Client: The target is a type II toxin-antitoxin system toxin of the RelE/ParE family, from Bacillota, and the sequence may be only one domain of it. The binder is a nanobody of 125 residues. Both are numbered sequentially along the chains shown here.

Target sequence: MNVYTYKTAGGKDLIIEFIQSLDKPEKAEGMLILKILKDGSSVELAKLKAERFDGAIWEIKFKNHNRIFFVFENENDIYLLHACKKQKNKTELKDKRLVFQRCKEMLKKR

Starting nanobody, the first template: QVQLVESGGGVVQPGRSLRLSCAASGSLSSFDIIGWYRQAPGKQRELVASIVTFLGKKNYADSVKGRFTISRDNSKNTMYLQMNSLKPEDTAVYYCYADYIDRLGAPPSDRTTYWGQGTQVTVSS

The predicted pose of the binder on its target:
């Protein structure tokens, strides 16, 4: 699939920056998830265990309470909206607001 | 245990169509991958088509792309294989399957692939 990541107006890739800030095992898994989304087999994609988060928004959980939120643009294109570490087994309100805001921005560009 | 039962196989002429069905005794949406394999005489079982269930991503063998369409109806716990423009090379026993896949980074589990008993498809003049 074609994988697009949320970037700031200055071109900063917030998804990559989040993953690169993680400890080595978590960073490795985060980068592997991106590779699997782009080029993964059916089995590799199944290992991601993506779940519906809210409305059109999907969530992938990975090592040490990390999350990646994304939407489908179409059958072949996905947009990664936000990545964060979950506190107390729930997504914080600030992260939810970012995810919904970025989803709205991406849909508006269509 | 989940049971998978295929139907819709038969003998058809080249260029014709068939629709295979696979009814499941349990929920198909509880598996990670569902789909169809086939095995021709003297050959190994090969993947034909699959769905990654929670992503809805469909995959096809190159030999069937553009001719075969996999689909599912969760309300009927049934998946389908629409086979158009059939060729003699499509002659095989077709098996539906359902699979549990361990989460990325998890140790292997005891969960296994479930197979149907197969349905024969023969394409000949």
């Amino acid at each position: 699939m074609n994988v697009y990541t949320y970037k700031t107006a200055g071109g900063k890739d917030l998804i990559i920056e989040f993953i690169q800030s993680l400890d080595k095992p978590e960073k490795a898994e985060g980068m592997l998830i991106l590779k699997i989304l782009k080029d993964g087999s059916s089995v590799e994609l199944a290992k991601l265990k993506a779940e519906r988060f809210d409305g059109a928004i999907w969530e992938i959980k990975f090592k040490n309470h990390n999350r990646i939120f994304f939407v489908f643009e179409n059958e072949n294109d996905i947009y990664l909206l936000h990545a964060c570490k979950k506190q107390k087994n729930k997504t914080e309100l600030k992260d939810k607001r970012l995810v919904f805001q970025r989803c709205k921005e991406m849909l508006k560009k269509r | 245990q989940v049971q998978l039962v295929e139907s819709g196989g038969g003998v058809v002429q080249p260029g014709r169509s068939l629709r295979l069905s696979c009814a499941a005794s349990g929920s198909l949406s509880s598996f990670d991958i569902i789909g169809w394999y086939r095995q021709a005489p003297g050959k190994q079982r090969e993947l034909v088509a699959s769905i990654v269930t929670f992503l809805g991503k469909k995959n096809y063998a190159d030999s069937v792309k553009g001719r075969f369409t996999i689909s599912r109806d969760n309300s009927k716990n049934t998946m389908y294989l629409q086979m158009n423009s059939l060729k003699p090379e499509d002659t095989a026993v077709y098996y539906c399957y359902a699979d549990y896949i361990d989460r990325l980074g998890a140790p292997p589990s005891d969960r296994t692939t479930y197979w149907g008993q197969g349905t024969q498809v023969t394409v000949s003049s």

What does the site on the target look like?

Consultant: It is a mostly greasy surface edged with lysines. Target helices supply L32, I36, S42, V43, L45, A46 and K47, strands add W58, F70 and F72, and K49 and A50 sit in a loop. In the starting model, CDR1 of the nanobody places I33 against S42, V43 and A46, while D32 forms a salt bridge with K49. In CDR2, V52, F54, L55 and K57 cover the area around L45, and N59 hydrogen-bonds to S42. In CDR3, I101 lies on A46 and K47, R103 rests against K49, and L104 reaches L32, I36 and K47.

Client: How far can these comparisons be trusted?

Consultant: Structures and outcomes alike are computed, not measured, so whether any of these nanobodies really binds is unknown.

Client: Take R103 in CDR3. What does the mutation R103E do?

Consultant: The candidate scores far below the template, which stays unchanged. R103 packs against the target's K49, and with E103 the model no longer settles on a dependable pose. Charge alone would not foretell this, since an acid might be expected to suit a lysine. One possible reason is that glutamate is shorter than arginine and covers less of K49.

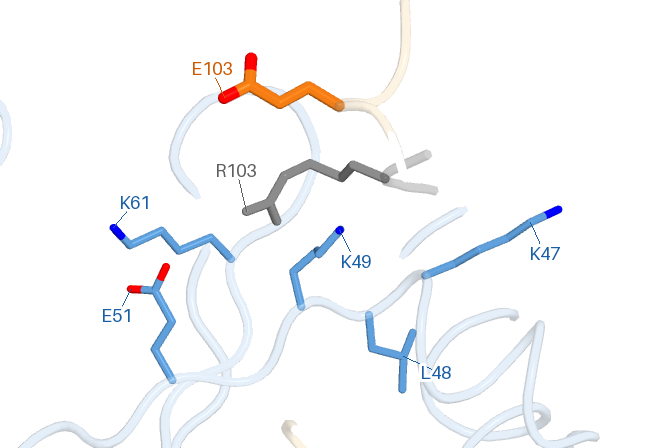
R103E laid onto the earlier design's pose, with the old side chain gray, the new one orange and target residues including K47, K49 and E51 in blue. Each close-up shows one of several predicted models, with close polar atoms joined by dashes; some don't hold up in repeat predictions, and the text doesn't count them.

Client: Next to it in CDR3 is L104. What about L104Q?

Consultant: L104Q is predicted to impair binding severely, so L104 stays. The leucine sits against L32, I36 and the target's K47, and its backbone also hydrogen-bonds with the backbone of K47. No reliable placement survives with Q104. Glutamine is about as large as leucine but polar, which probably suits the greasy L32 and I36 poorly.

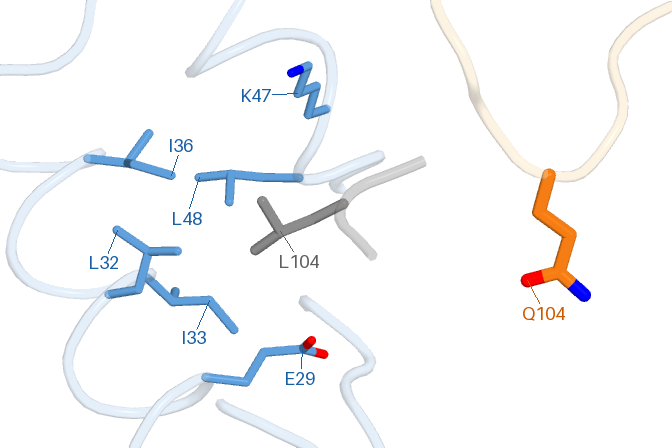
L104Q laid onto the earlier design's pose, beside target residues including L32, I36 and K47.

Client: In CDR1, I33 could become aromatic. How does I33F fare?

Consultant: It scores far below the template and is not kept. I33 nestles against S42, V43 and A46 of the target, and the model loses confidence in the complex once F33 replaces it. Phenylalanine is just as greasy but bulkier, so a likely cause is that this spot has little room for a larger side chain.

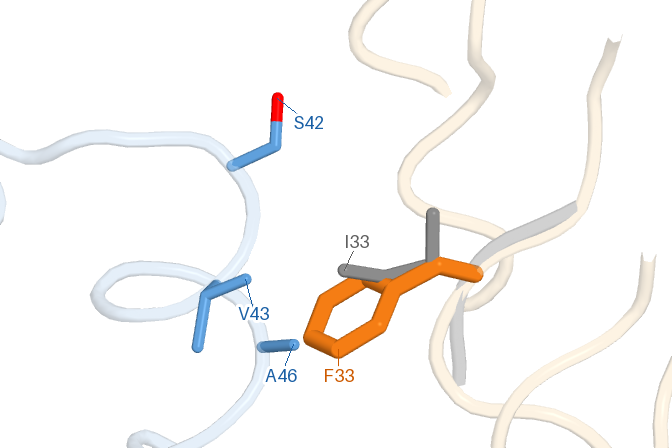
I33F laid onto the earlier design's pose, beside target residues S42, V43 and A46.

Client: Back to position 103, this time with a neutral side chain: R103N?

Consultant: This candidate scores below the template, by a plain margin, and R103 remains. The arginine's packing on K49 is again replaced by an uncertain pose. Asparagine has no charge to blame, but it is much shorter than arginine, so lost reach is a reasonable inference here too.

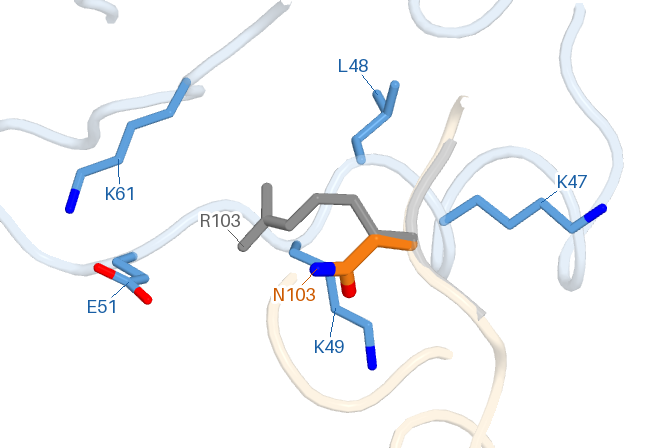
Close-up of R103N with target residues including K47, K49 and E51.

Client: And position 104 with a positive charge, L104K?

Consultant: Binding is predicted to be strongly impaired, and the template keeps its leucine. L104 touches L32, I36 and K47, whereas K104 leaves the model without a trustworthy arrangement. A charged side chain is likely to be unwelcome beside two greasy residues, and K47 carries the same charge.

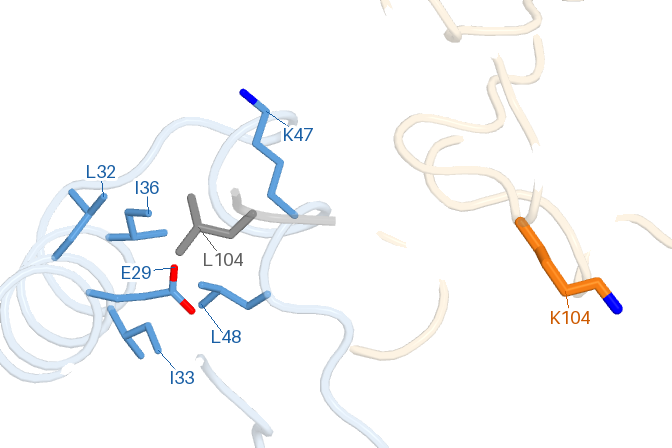
L104K laid onto the earlier design's pose, beside target residues including L32, I36 and K47.

Client: Then G105, also in CDR3. What happens with G105S?

Consultant: The score falls far below the template, so G105 stays. The contacts do not explain a drop of that size: the glycine only just comes near the target's E29, and S105 gives no dependable pose to inspect. Serine does add a side chain where glycine has none, but whether that is the cause remains open.

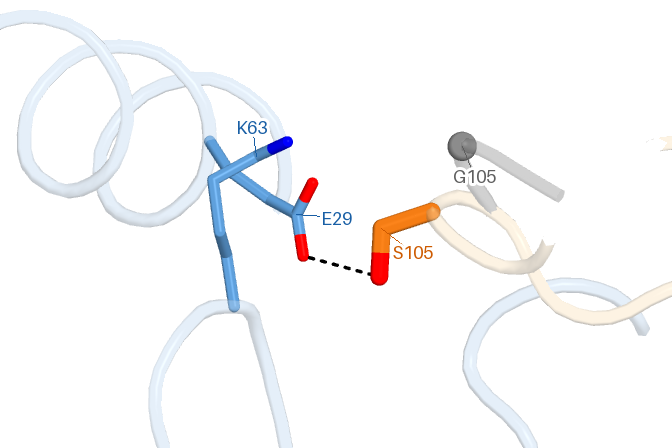
Close-up of G105S with target residues E29 and K63.

Client: In CDR2, what does L55S do?

Consultant: L55S scores far above the template and becomes part of it. L55 lies on the target's L45 and F72; S55 keeps F72 and gives up L45. Nearby, the binder's F54 now packs on F70 and F72, and the K57 side chain hydrogen-bonds to the backbone of G40, while the bond from N59 to S42 disappears. The smaller serine may leave F54 freer to use the aromatic patch.

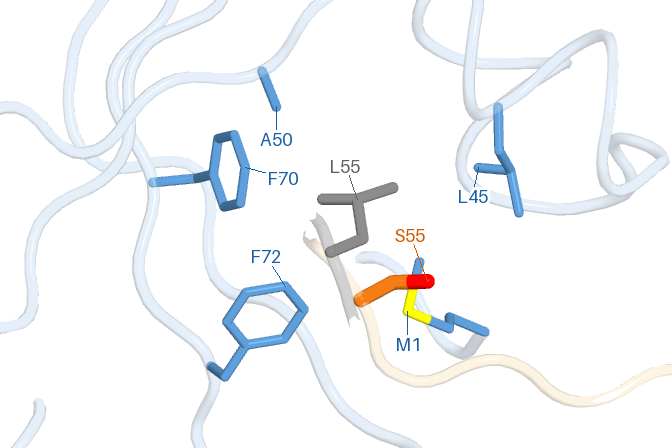
Close-up of L55S with target residues including L45, F70 and F72.

Client: With S55 in the template, consider S109 in CDR3. How does S109D do?

Consultant: It scores far below the template and is dropped. S109 has no steady contact with the target, and D109 yields no pose worth reading in detail. The interface therefore offers no explanation. The result is a caution that a CDR3 residue away from the target can still matter to the prediction.

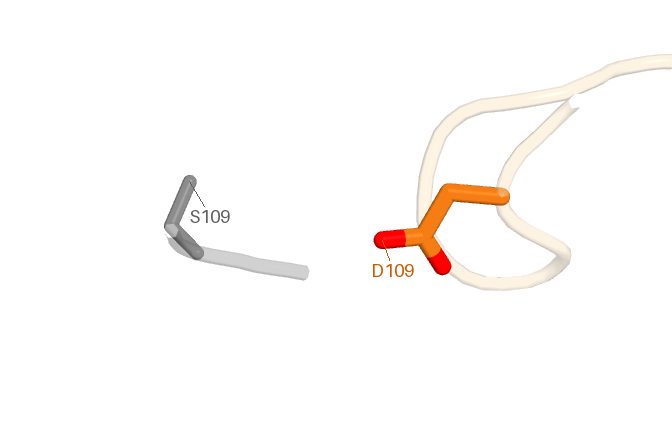
S109D laid onto the earlier design's pose, with no target residue close enough to be drawn.

Client: I101 in CDR3 sits near two lysines. What about I101E?

Consultant: The prediction is a large loss, and I101 stays in the template. The isoleucine packs on A46 and K47, and its backbone hydrogen-bonds to K49. With E101, the model cannot place the complex confidently. The lysines might seem to invite an acid, but a charge set against A46 is probably costly.

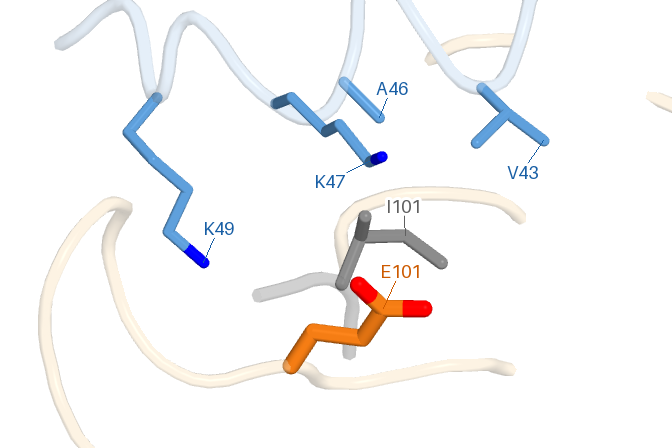
I101E laid onto the earlier design's pose, beside target residues including A46, K47 and K49.

Client: F54 in CDR2 could lose its ring. Does F54M hold up?

Consultant: F54M scores far below the template, which keeps F54. In the current template that phenylalanine spans L45, A50, W58, F70 and F72 of the target, a broad set of contacts. M54 leaves no confident pose. Methionine is greasy too, so greasiness alone seems not to be enough; the flat aromatic ring probably suits W58, F70 and F72 better.

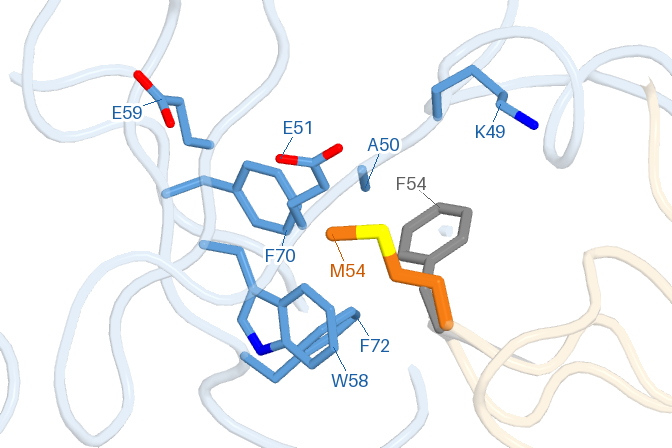
F54M laid onto the earlier design's pose, beside target residues including W58, F70 and F72.

Client: Position 101 again, now polar but neutral: I101Q?

Consultant: This one scores above the template, and Q101 is carried forward alongside S55. Q101 keeps what I101 has: packing on A46 and K47, and the backbone hydrogen bond to K49. The binder's V52 also picks up L45. Glutamine and glutamate are almost the same size, so the contrast with I101E points to the negative charge as the likely problem there, not polarity in itself.

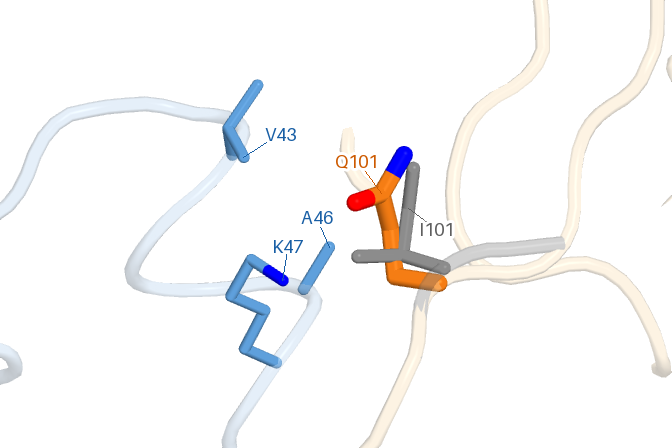
Close-up of I101Q with target residues V43, A46 and K47.

Client: Beside it is D102. What does lengthening the acid do, as in D102E?

Consultant: It scores level with the template, so D102 is kept. The aspartate only grazes the target's K47, whereas E102 packs on that lysine and forms a salt bridge with it. The added contact looks attractive, since opposite charges meet, yet it brings no predicted gain. A new salt bridge is not a guarantee of a better score.

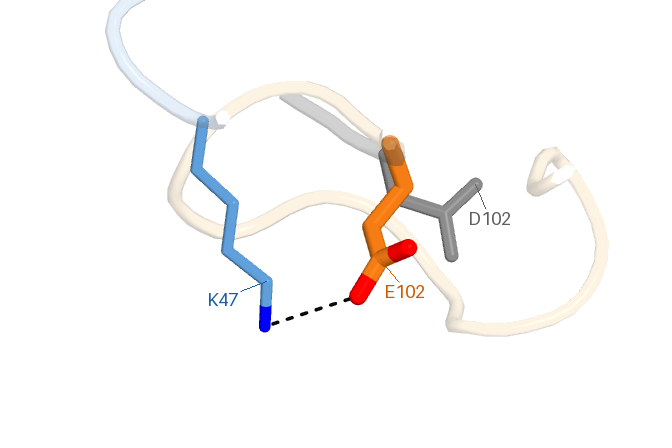
Close-up of D102E with target residue K47.

Client: At the end of CDR2, what about N59H?

Consultant: N59H is predicted to impair binding severely and is set aside. In the present template N59 does little more than brush S42, having already lost its hydrogen bond there, so the contacts alone do not account for the fall. H59 has no reliable pose. Histidine's larger ring may fit badly, but that is a tentative reading.

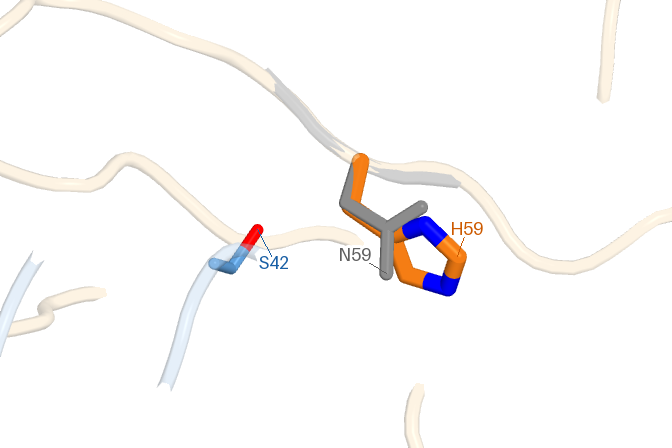
N59H laid onto the earlier design's pose, beside target residue S42.

Client: V52 in CDR2 could be enlarged slightly. How does V52L score?

Consultant: Far below the template, so the valine stays. V52 packs on S42 and L45 of the target, and L52 leaves the model unsure of the pose. Both side chains are greasy, which leaves size as the likely difference: leucine is a little larger, and the space here may be tight.

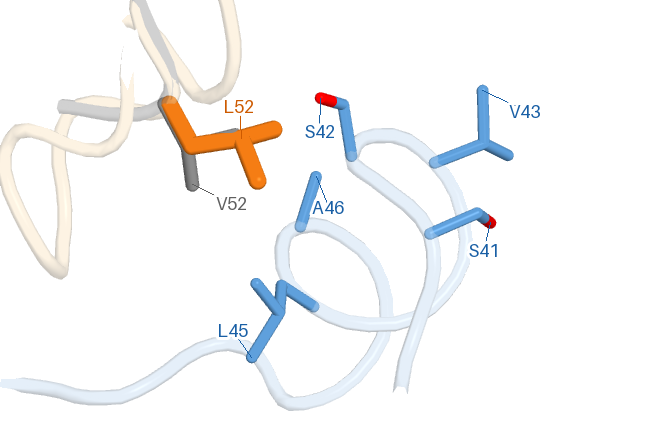
V52L laid onto the earlier design's pose, beside target residues including S42, L45 and A46.

Client: Y100 opens this stretch of CDR3. What does Y100I do?

Consultant: It scores above the template, and I100 joins S55 and Q101. Y100 makes no steady contact with the target, and I100 merely skims K49, so the position itself explains little. Elsewhere, the binder's D102 now forms a salt bridge with K47. That may help, but D102E gains a similar bridge without scoring higher, so the cause stays uncertain.

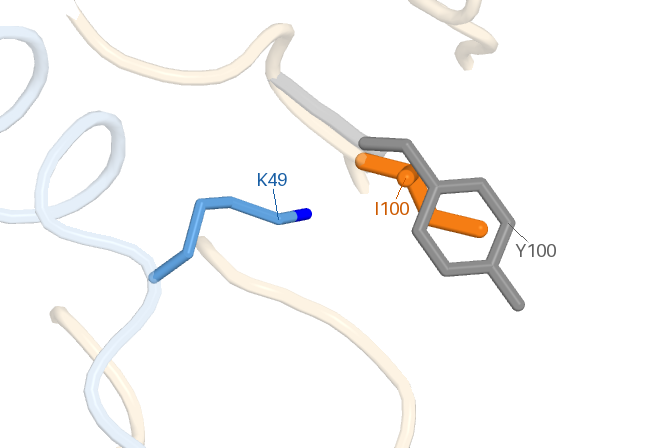
Close-up of Y100I with target residue K49.

Client: On this newer template, what happens if position 103 is cut back, as in R103A?

Consultant: The candidate scores far below the template, and R103 stays. The arginine's packing on K49 gives way to a pose the model does not trust. Alanine is small and uncharged, so it cannot cover K49 as arginine does. Glutamate, asparagine and alanine all fall short here, and all are shorter than arginine.

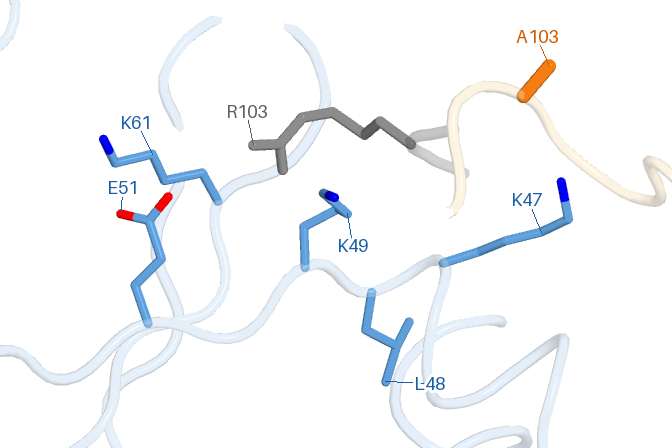
R103A laid onto the earlier design's pose, beside target residues including K47, K49 and E51.

Client: Where does that leave the template?

Consultant: The overall best is the starting nanobody with L55S + I101Q + Y100I, and it scores far above the start.

Final nanobody: QVQLVESGGGVVQPGRSLRLSCAASGSLSSFDIIGWYRQAPGKQRELVASIVTFSGKKNYADSVKGRFTISRDNSKNTMYLQMNSLKPEDTAVYYCYADIQDRLGAPPSDRTTYWGQGTQVTVSS

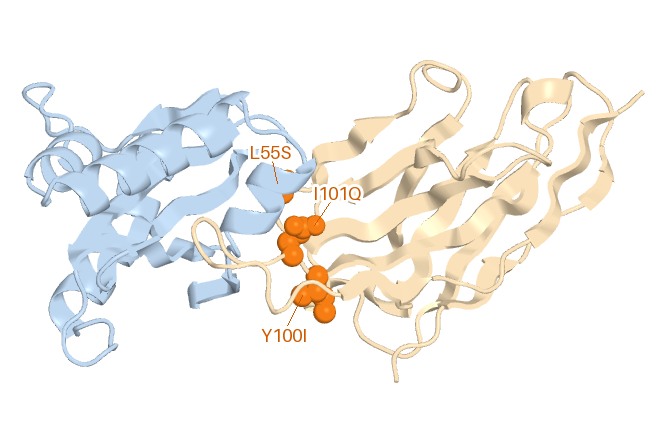
The whole final complex, with the target pale blue, the binder pale orange and the side chains that differ from the start shown as orange spheres.

Client: What does this target want from a binder?

Consultant: The predictions favor a greasy core with close attention to size. I33 and V52 serve as compact greasy side chains around V43, L45 and A46, and the one larger replacement tried at each, I33F and V52L, scores far lower. F54 should stay aromatic to cover W58, F70 and F72, while position 55 beside it does better with small, polar serine than with leucine.

In CDR3, position 104 calls for a greasy side chain against L32 and I36, since both a neutral polar and a positively charged one fail there. Position 103 favors a long arginine over K49. Position 101 accepts neutral glutamine but not glutamate, so an acid near lysines is not automatically useful. Acids do have a place: D32 bridges K49, and D102 bridges K47 in the final model, though lengthening D102 brings no gain.

Positions 59, 100, 105 and 109 call for more humility. They touch the target weakly or not at all, yet mutations there shift the score, and the contacts do not say why. The predictions favor leaving N59, G105 and S109 alone, and isoleucine over tyrosine at position 100.